Interviewer: The target is a DUF1330 domain-containing protein from Pseudomonadota.

Target sequence: MSVIAIVNIEISDIEKYVESGYVEHAGSTVTQYGGTYLVRAGNTVVIEGDPKPARVILIEFDSMENFNKWYDSNEYAPWKKVRHRLAKNDMFVVEALSKEDSNLIASANDA

Starting binder: SMEKFIILVIMKKPGQTEAEIYSVPNFKAVVIEAKDLEEAKEKAVKKVKKEYGVEEVADAMEAY

Predicted starting complex, target first:
Amino acid sequence: MSVIAIVNIEISDIEKYVESGYVEHAGSTVTQYGGTYLVRAGNTVVIEGDPKPARVILIEFDSMENFNKWYDSNEYAPWKKVRHRLAKNDMFVVEALSKEDSNLIASANDA
Amino acid sequence: SMEKFIILVIMKKPGQTEAEIYSVPNFKAVVIEAKDLEEAKEKAVKKVKKEYGVEEVADAMEAY
């Protein structure tokens, strides 16, 4: 079952973050482990409640196992340390419905 | 007013195939002040071409 990693990242020193090489190098480690960016960057609009989004990133992996392989990989490890040092991160992972399951649920609710 | 954007610029070197273009270190990230994302991409491409002496850029996108 695919999973979606949801990241909200607050970068205090944008120049230092970019100079670290994270933006240039971290993305290839995601692709190397079968991840796909669903949201790389974009305008985030708060519709209701009191969330505090800063910079939002969504990455899909084919499984929790593949997410864990990437997250704990030797390839990502130096970039994970850079991200933790240079930014405040909130990150969590959620299981995605398949299109089939989503369609079935929507049809049942409409009935 | 002006905002800071992080733009990832993907350079194209002479003779590169499409597959080769997306290899590291063909990527350069720059910080750009601009009024919107479209202006930021334009400024980033110009800056990278000048600083790295490249004639072509394959893509530019906002990235974190």

Designer: Every structure and outcome here is a computed prediction, and none comes from a binding measurement.

Interviewer: What happens when the binder gets Ala29→Arg and Glu62→Asp?

Designer: It is predicted to bind far worse. In the starting design, our reference, Ala29 on the second strand rests against the target's Val23 and Glu24 and makes a backbone hydrogen bond to Glu24. Glu62, on the third strand, touches the target's Ala41. The mutant has no reliable placement. Arginine may be too long for alanine's spot, though either mutation could be responsible.

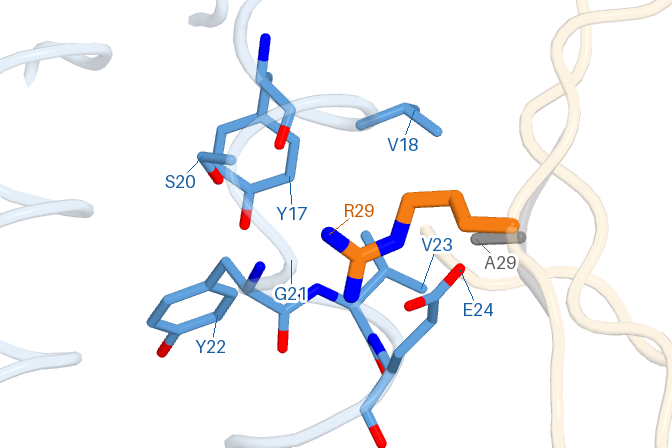
Ala29→Arg overlaid on the reference pose near target Val23 and Glu24, with the old side chain gray, the new one orange and target residues blue. In every panel, a dashed line is a polar contact in that particular model; the discussion ignores those that don't recur across predictions.

Interviewer: And Val31→Asn with Met61→Arg?

Designer: That pair is expected to hurt badly, and the docking becomes uncertain. Val31, on the second strand, covers Ile14, Glu15 and Val18 of a target helix, whereas Met61 has no consistent partner. A polar amide probably suits that largely greasy surface poorly, but the arginine's share is unknown.

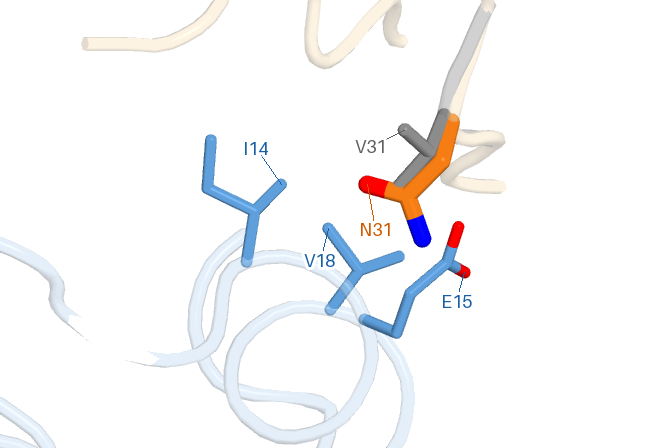
Val31→Asn overlaid on the reference pose beside target Ile14, Glu15 and Val18.

Interviewer: How about Lys4→Ala and Phe27→Tyr?

Designer: Predicted binding is essentially unchanged, so the reference stays. Lys4, on the first strand, only grazes the target's Ile14 and Glu15, and alanine is similarly peripheral. Tyr27 leans more fully on the target's Glu24 than phenylalanine does, and binder Ile6 reaches the target's Tyr17, with no net benefit.

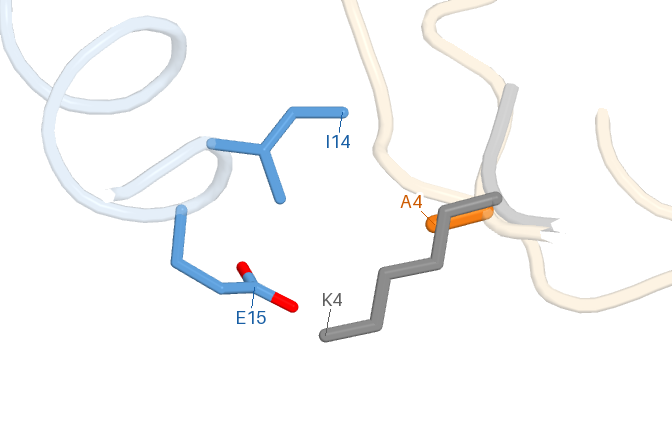
Lys4→Ala with target Ile14 and Glu15.

Interviewer: What do Ala29→Gln and Tyr64→His do?

Designer: They are predicted to destabilize the complex severely. Tyr64, the binder's last residue, lies against the target's Arg40, Ala41, Arg55 and Ile57. Histidine offers a smaller, more polar ring, and glutamine adds bulk at position 29. With no dependable pose, the effects can't be separated.

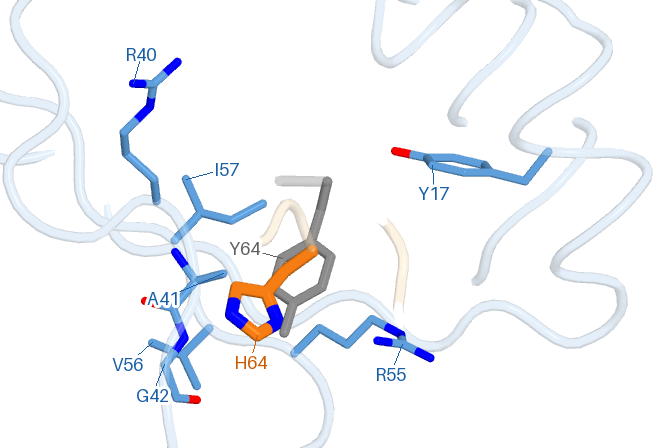
Tyr64→His overlaid on the reference pose among target Arg40, Ala41, Arg55 and Ile57.

Interviewer: Suppose the mutations are Lys28→Tyr and Tyr64→Phe.

Designer: That design is predicted to bind worse. Position 28 just brushes the target's Glu24 with either side chain. Phe64 keeps tyrosine's packing partners, and its backbone adds hydrogen bonds to the target's Tyr17 and Arg40. The missing hydroxyl might matter, but these contacts don't explain the decline.

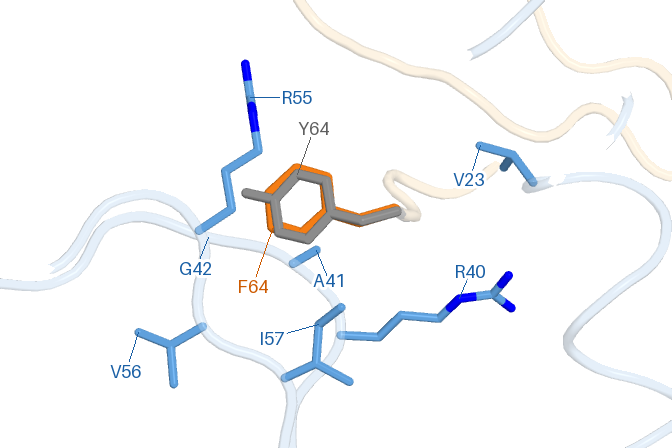
Tyr64→Phe with target Arg40, Ala41, Arg55 and Ile57.

Interviewer: What about Leu8→Ala together with Ala29→Met?

Designer: Predicted binding is much worse, with no convincing pose. Leu8, on the first strand, shares the target's Val23 and Glu24 with Ala29. Shrinking one while enlarging the other might seem a fair exchange, but it could leave both a gap and a clash.

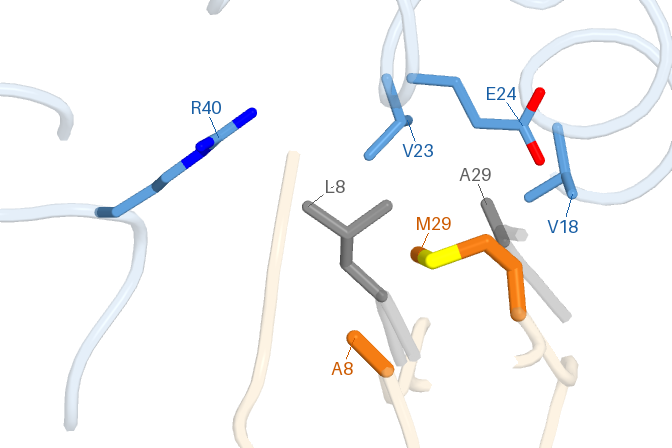
Leu8→Ala and Ala29→Met near target Val23 and Glu24.

Interviewer: And Lys4→Arg with Glu62→Asp?

Designer: They are expected to hurt. Arg4 turns a glancing contact into packing on the target's Ile14 and a salt bridge with Glu15. Meanwhile the shorter Asp62 only skims the target's Arg40 and Ala41, losing glutamate's firmer contact with Ala41. That loss may outweigh the bridge, since an exposed charge pair competes with water and often adds little.

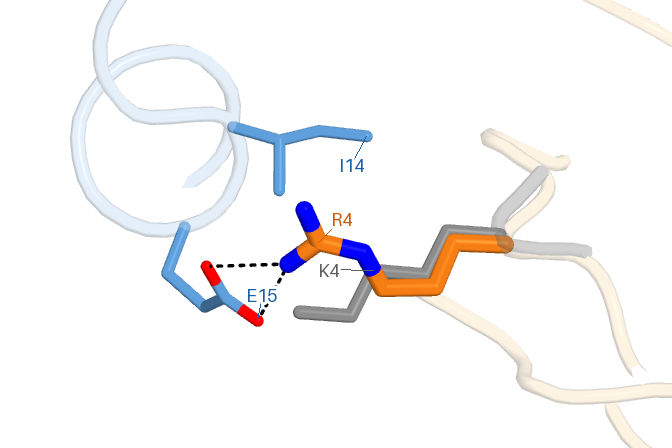
Lys4→Arg beside target Ile14 and Glu15.

Interviewer: How does Leu8→Lys fare alongside Lys28→Tyr?

Designer: The complex is predicted to be greatly destabilized, and the binder finds no clear position. Lysine could in principle pair with the target's Glu24, but it also brings a charge to where leucine covers Val23. I suspect that more than the peripheral Tyr28, although this design doesn't isolate it.

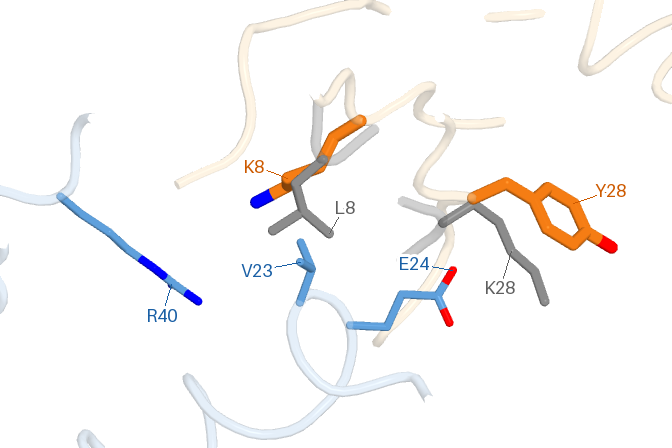
Leu8→Lys and Lys28→Tyr with target Val23, Glu24 and Arg40.

Interviewer: What comes of Lys28→Arg and Tyr64→Asp?

Designer: The design is predicted to bind worse. Arg28 remains marginal. Asp64 forms a salt bridge with the target's Arg40 and a backbone hydrogen bond to Tyr17, but gives up the ring's packing on Ala41 and Arg55. Binder Glu62 also leaves Ala41. Although binder Lys4 and Ile6 gain contacts, charge pairing seems a poor replacement for aromatic surface here.

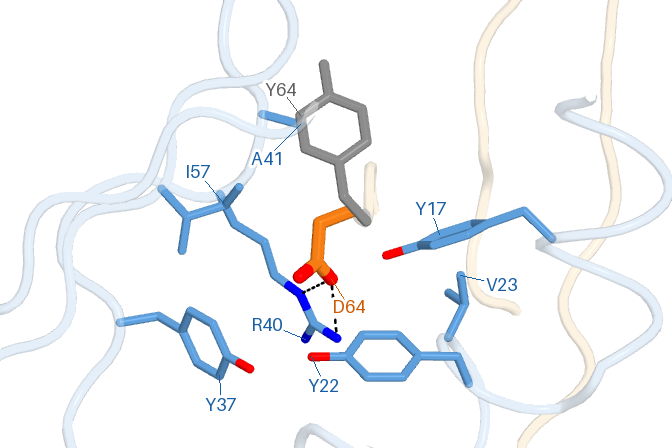
Tyr64→Asp with target Tyr17, Arg40, Ala41 and Ile57.

Interviewer: What does Ile10→Thr do alone?

Designer: It is expected to help, and this design becomes the reference. Neither side chain at this first-strand position holds a contact with the target, so the effect is probably indirect. Binder Lys4 now meets the target's Ile14, Ile6 meets Tyr17, and Glu62 trades Ala41 for a salt bridge with Arg55, while Tyr64 leaves Ile57. Threonine keeps the branched shape that suits strands and may subtly alter how the binder sits.

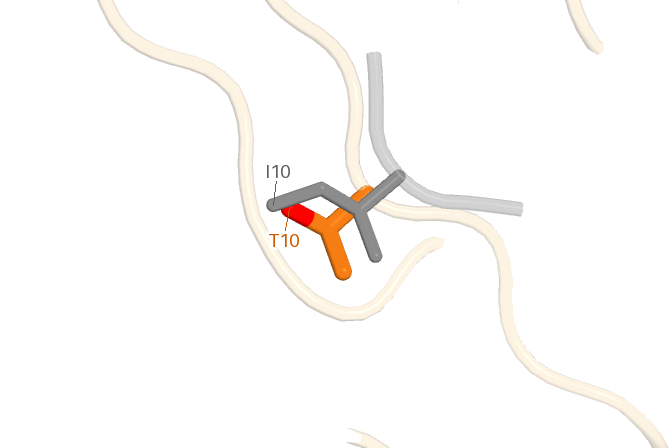
Ile10→Thr, with no target residue near enough to be drawn.

Interviewer: With Thr10 in place, what about Ala29→Lys?

Designer: It is predicted to bind far worse, with no trustworthy pose. This time position 29 alone is responsible. Its backbone lies close enough to hydrogen-bond with the target's Glu24, and I infer that so close an approach leaves little room for a long side chain, even one of complementary charge.

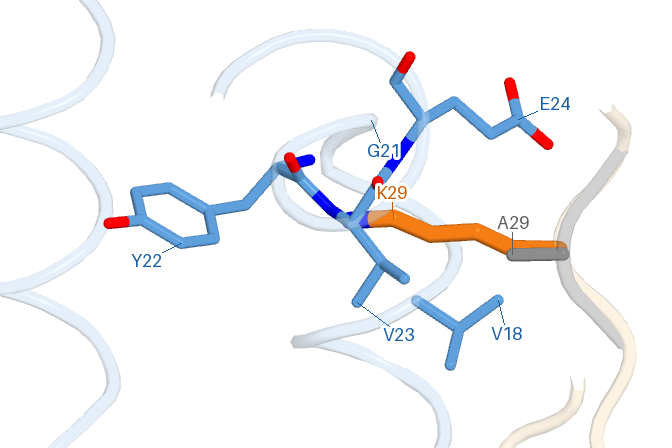
Ala29→Lys overlaid on the reference pose near target Val18, Val23 and Glu24.

Interviewer: And Leu8→Glu?

Designer: That is predicted to destabilize the complex strongly. Glu8 still touches the target's Val23 and gains a salt bridge with Arg40, but no longer packs on Glu24. The binder's tail also loses contacts: Glu62 with the target's Arg55, Ala63 with Arg40, and Tyr64 with Ile11. Leucine's hydrophobic fit appears to be worth more than the new charge pair.

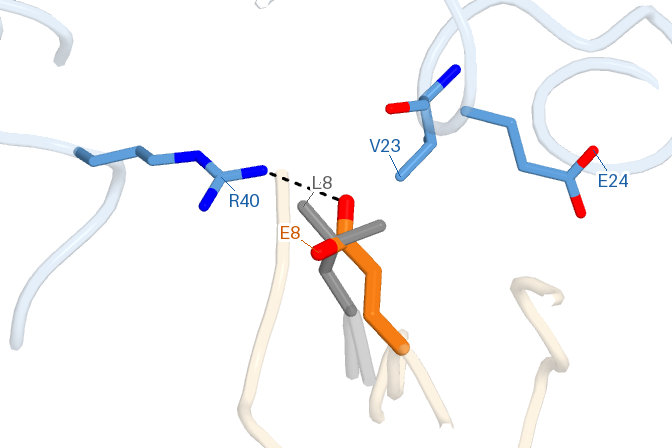
Leu8→Glu among target Val23, Glu24 and Arg40.

Interviewer: What if Leu8→Glu is combined with Phe27→Tyr?

Designer: Predicted binding is again far below the reference. Glu8 bridges to the target's Arg40 but packs on neither Val23 nor Glu24, and the same tail contacts disappear. Tyr27 adds a hydrogen bond to the backbone of the target's Glu24, and Tyr64 finds the target's Tyr22 and Tyr37. These gains apparently can't make up for the leucine.

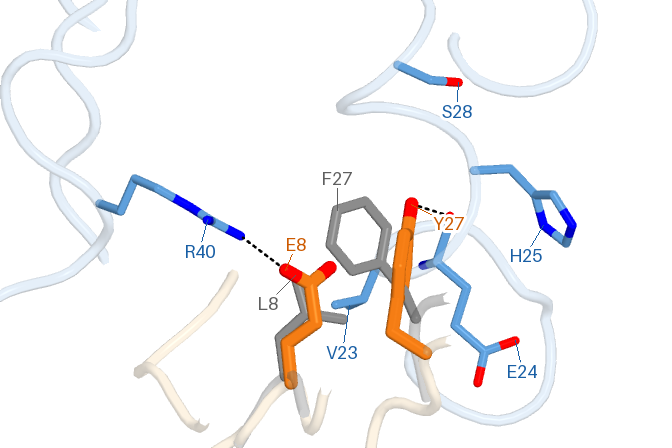
Leu8→Glu and Phe27→Tyr with target Val23, Glu24, His25 and Arg40.

Interviewer: How about Leu8→Tyr?

Designer: It is expected to hurt greatly, leaving the binder's placement unresolved. Tyrosine has plenty of nonpolar surface, but its long, flat, hydroxyl-tipped side chain may not fit against the target's Val23 and Glu24. Shape seems to matter here as well as hydrophobicity.

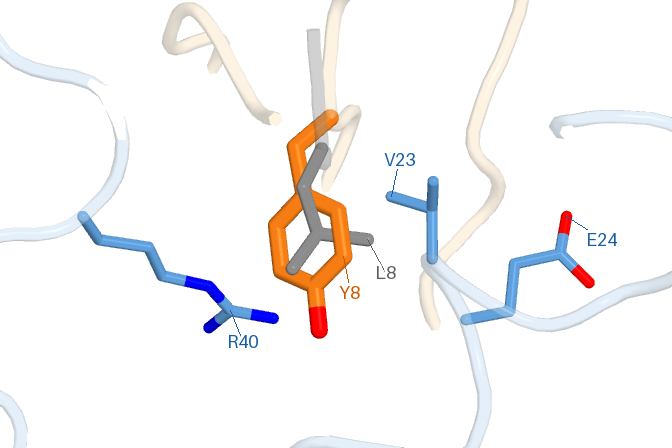
Leu8→Tyr near target Val23, Glu24 and Arg40.

Interviewer: What happens with Ile6→Leu and Tyr64→Trp?

Designer: The design is predicted to bind much worse. On the first strand, Leu6 keeps the target's Tyr17, Val18 and Val23 but loses Ile14. Trp64 reaches Ile14, yet lacks the hydrogen bond that Tyr64 makes to the target's Arg55 in this reference. Binder Glu62 loses its bridge to Arg55 too. Either the altered branching or the larger ring could be the cause.

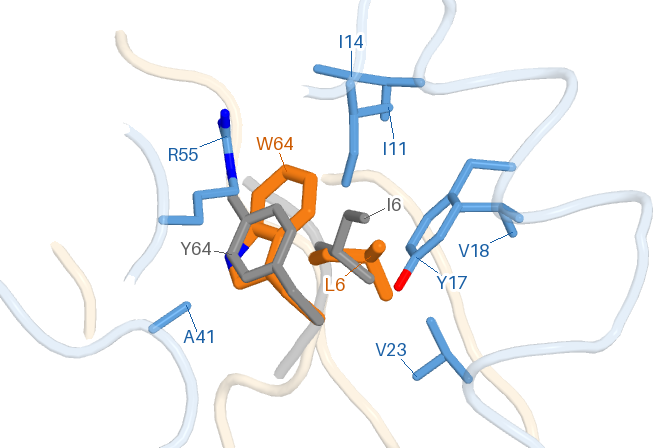
Ile6→Leu and Tyr64→Trp with target Ile14, Tyr17, Val18 and Arg55.

Interviewer: And Phe27→Lys with Ala60→Val?

Designer: Together they are predicted to stabilize the complex, and both carry into a new reference. Lys27 lies against the target's Glu24, as phenylalanine does, perhaps with a better charge match, though no salt bridge appears. Val60 stays off the target but may steady the third strand. Binder Val24 gains the target's His25, Glu62 regains Ala41, and Tyr64 regains Arg40, while the Lys4–Ile14, Ile6–Tyr17 and Glu62–Arg55 contacts lapse. Neither mutation can take sole credit.

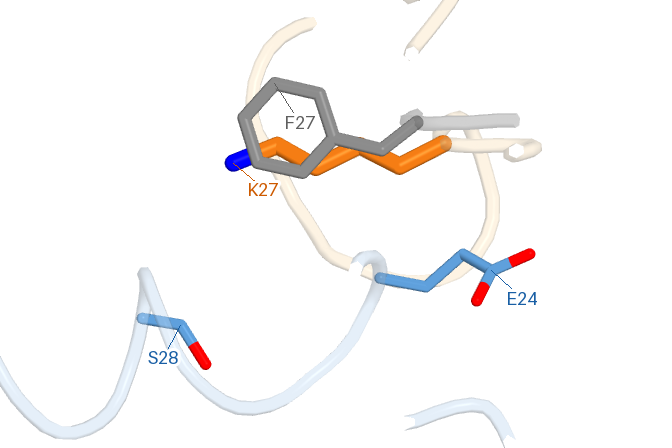
Phe27→Lys beside target Glu24 and Ser28.

Interviewer: What about Ile6→Val and Glu51→Lys?

Designer: This design is predicted to bind better and becomes the reference. Val6 keeps the target's Ile14 and Val18 and picks up Val23. Binder Tyr64 shifts from the target's Arg40 toward Ile11 and Ile14, while Lys27 and Glu62 lose their packing. Valine preserves isoleucine's branching near the backbone and may let the surfaces settle closer. Lys51, in the second helix, has no lasting target contact, but its charge reversal could contribute.

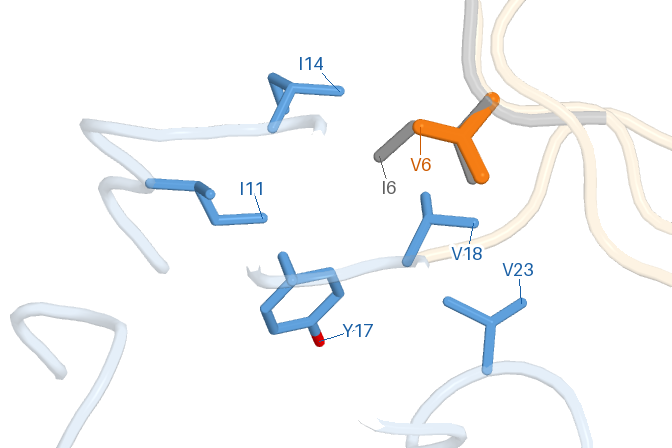
Ile6→Val among target Ile11, Ile14, Val18 and Val23.

Interviewer: How do Ala29→Leu and Ala63→Val fare?

Designer: They are expected to hurt heavily, and no pose is well supported. Ala63 rests on the target's Arg40, so valine could crowd that contact. Leucine at 29, however, fits the pattern of arginine, glutamine, methionine and lysine: whatever its polarity, a larger side chain there accompanies a steep predicted loss.

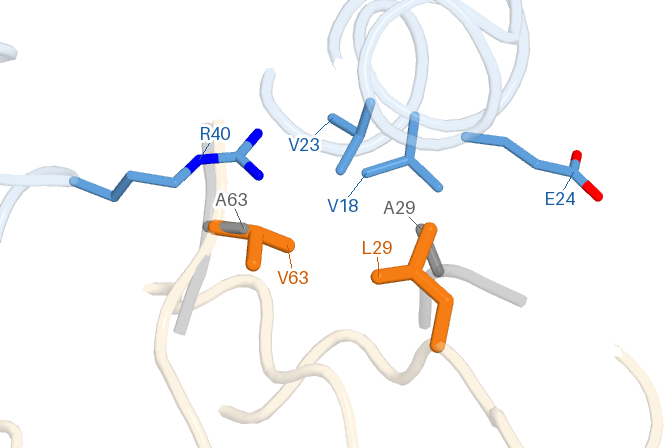
Ala29→Leu and Ala63→Val near target Val23, Glu24 and Arg40.

Interviewer: Which design is best overall?

Designer: The one carrying Ile6→Val, Ile10→Thr, Phe27→Lys, Glu51→Lys and Ala60→Val. It is predicted to bind far better than the start, with a confidently modelled interface.

Final binder: SMEKFVILVTMKKPGQTEAEIYSVPNKKAVVIEAKDLEEAKEKAVKKVKKKYGVEEVADVMEAY

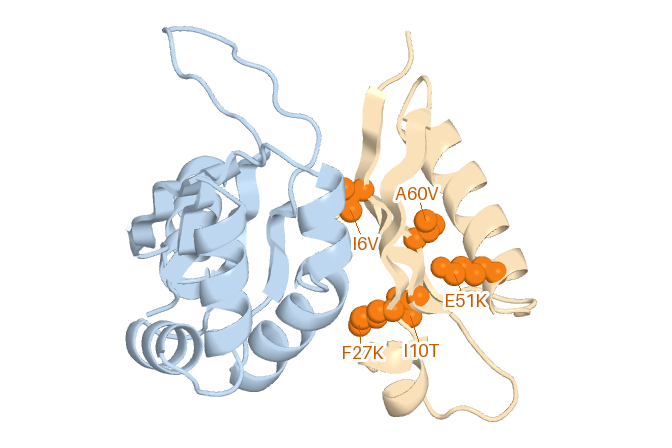
The whole final complex, with the target pale blue, the binder pale orange and the side chains that differ from the start as orange spheres.

Interviewer: So what does this target want from a binder?

Designer: The predictions favor compact hydrophobic side chains on the binder's strands, facing the target's Ile14, Val18 and Val23. That means a branched residue such as valine at 6 and 31, leucine at 8, and a small alanine at 29, whose backbone bonds to the target's Glu24. The evidence is firmest for 8 and 29, where single mutations isolate the effect.

At the tail, binder Met61 and Ala63 rest on the target's Arg40, and Tyr64 packs among Ile11, Ile14, Ala41 and Arg55, with a backbone hydrogen bond to Tyr17. Tyrosine looks preferable there, though each replacement comes with another mutation. Positions off the interface also deserve attention, as Thr10 shows.

The predictions argue against bulk at 29, charge or a large ring at 8, probably polarity at 31, and giving up close packing to gain a salt bridge.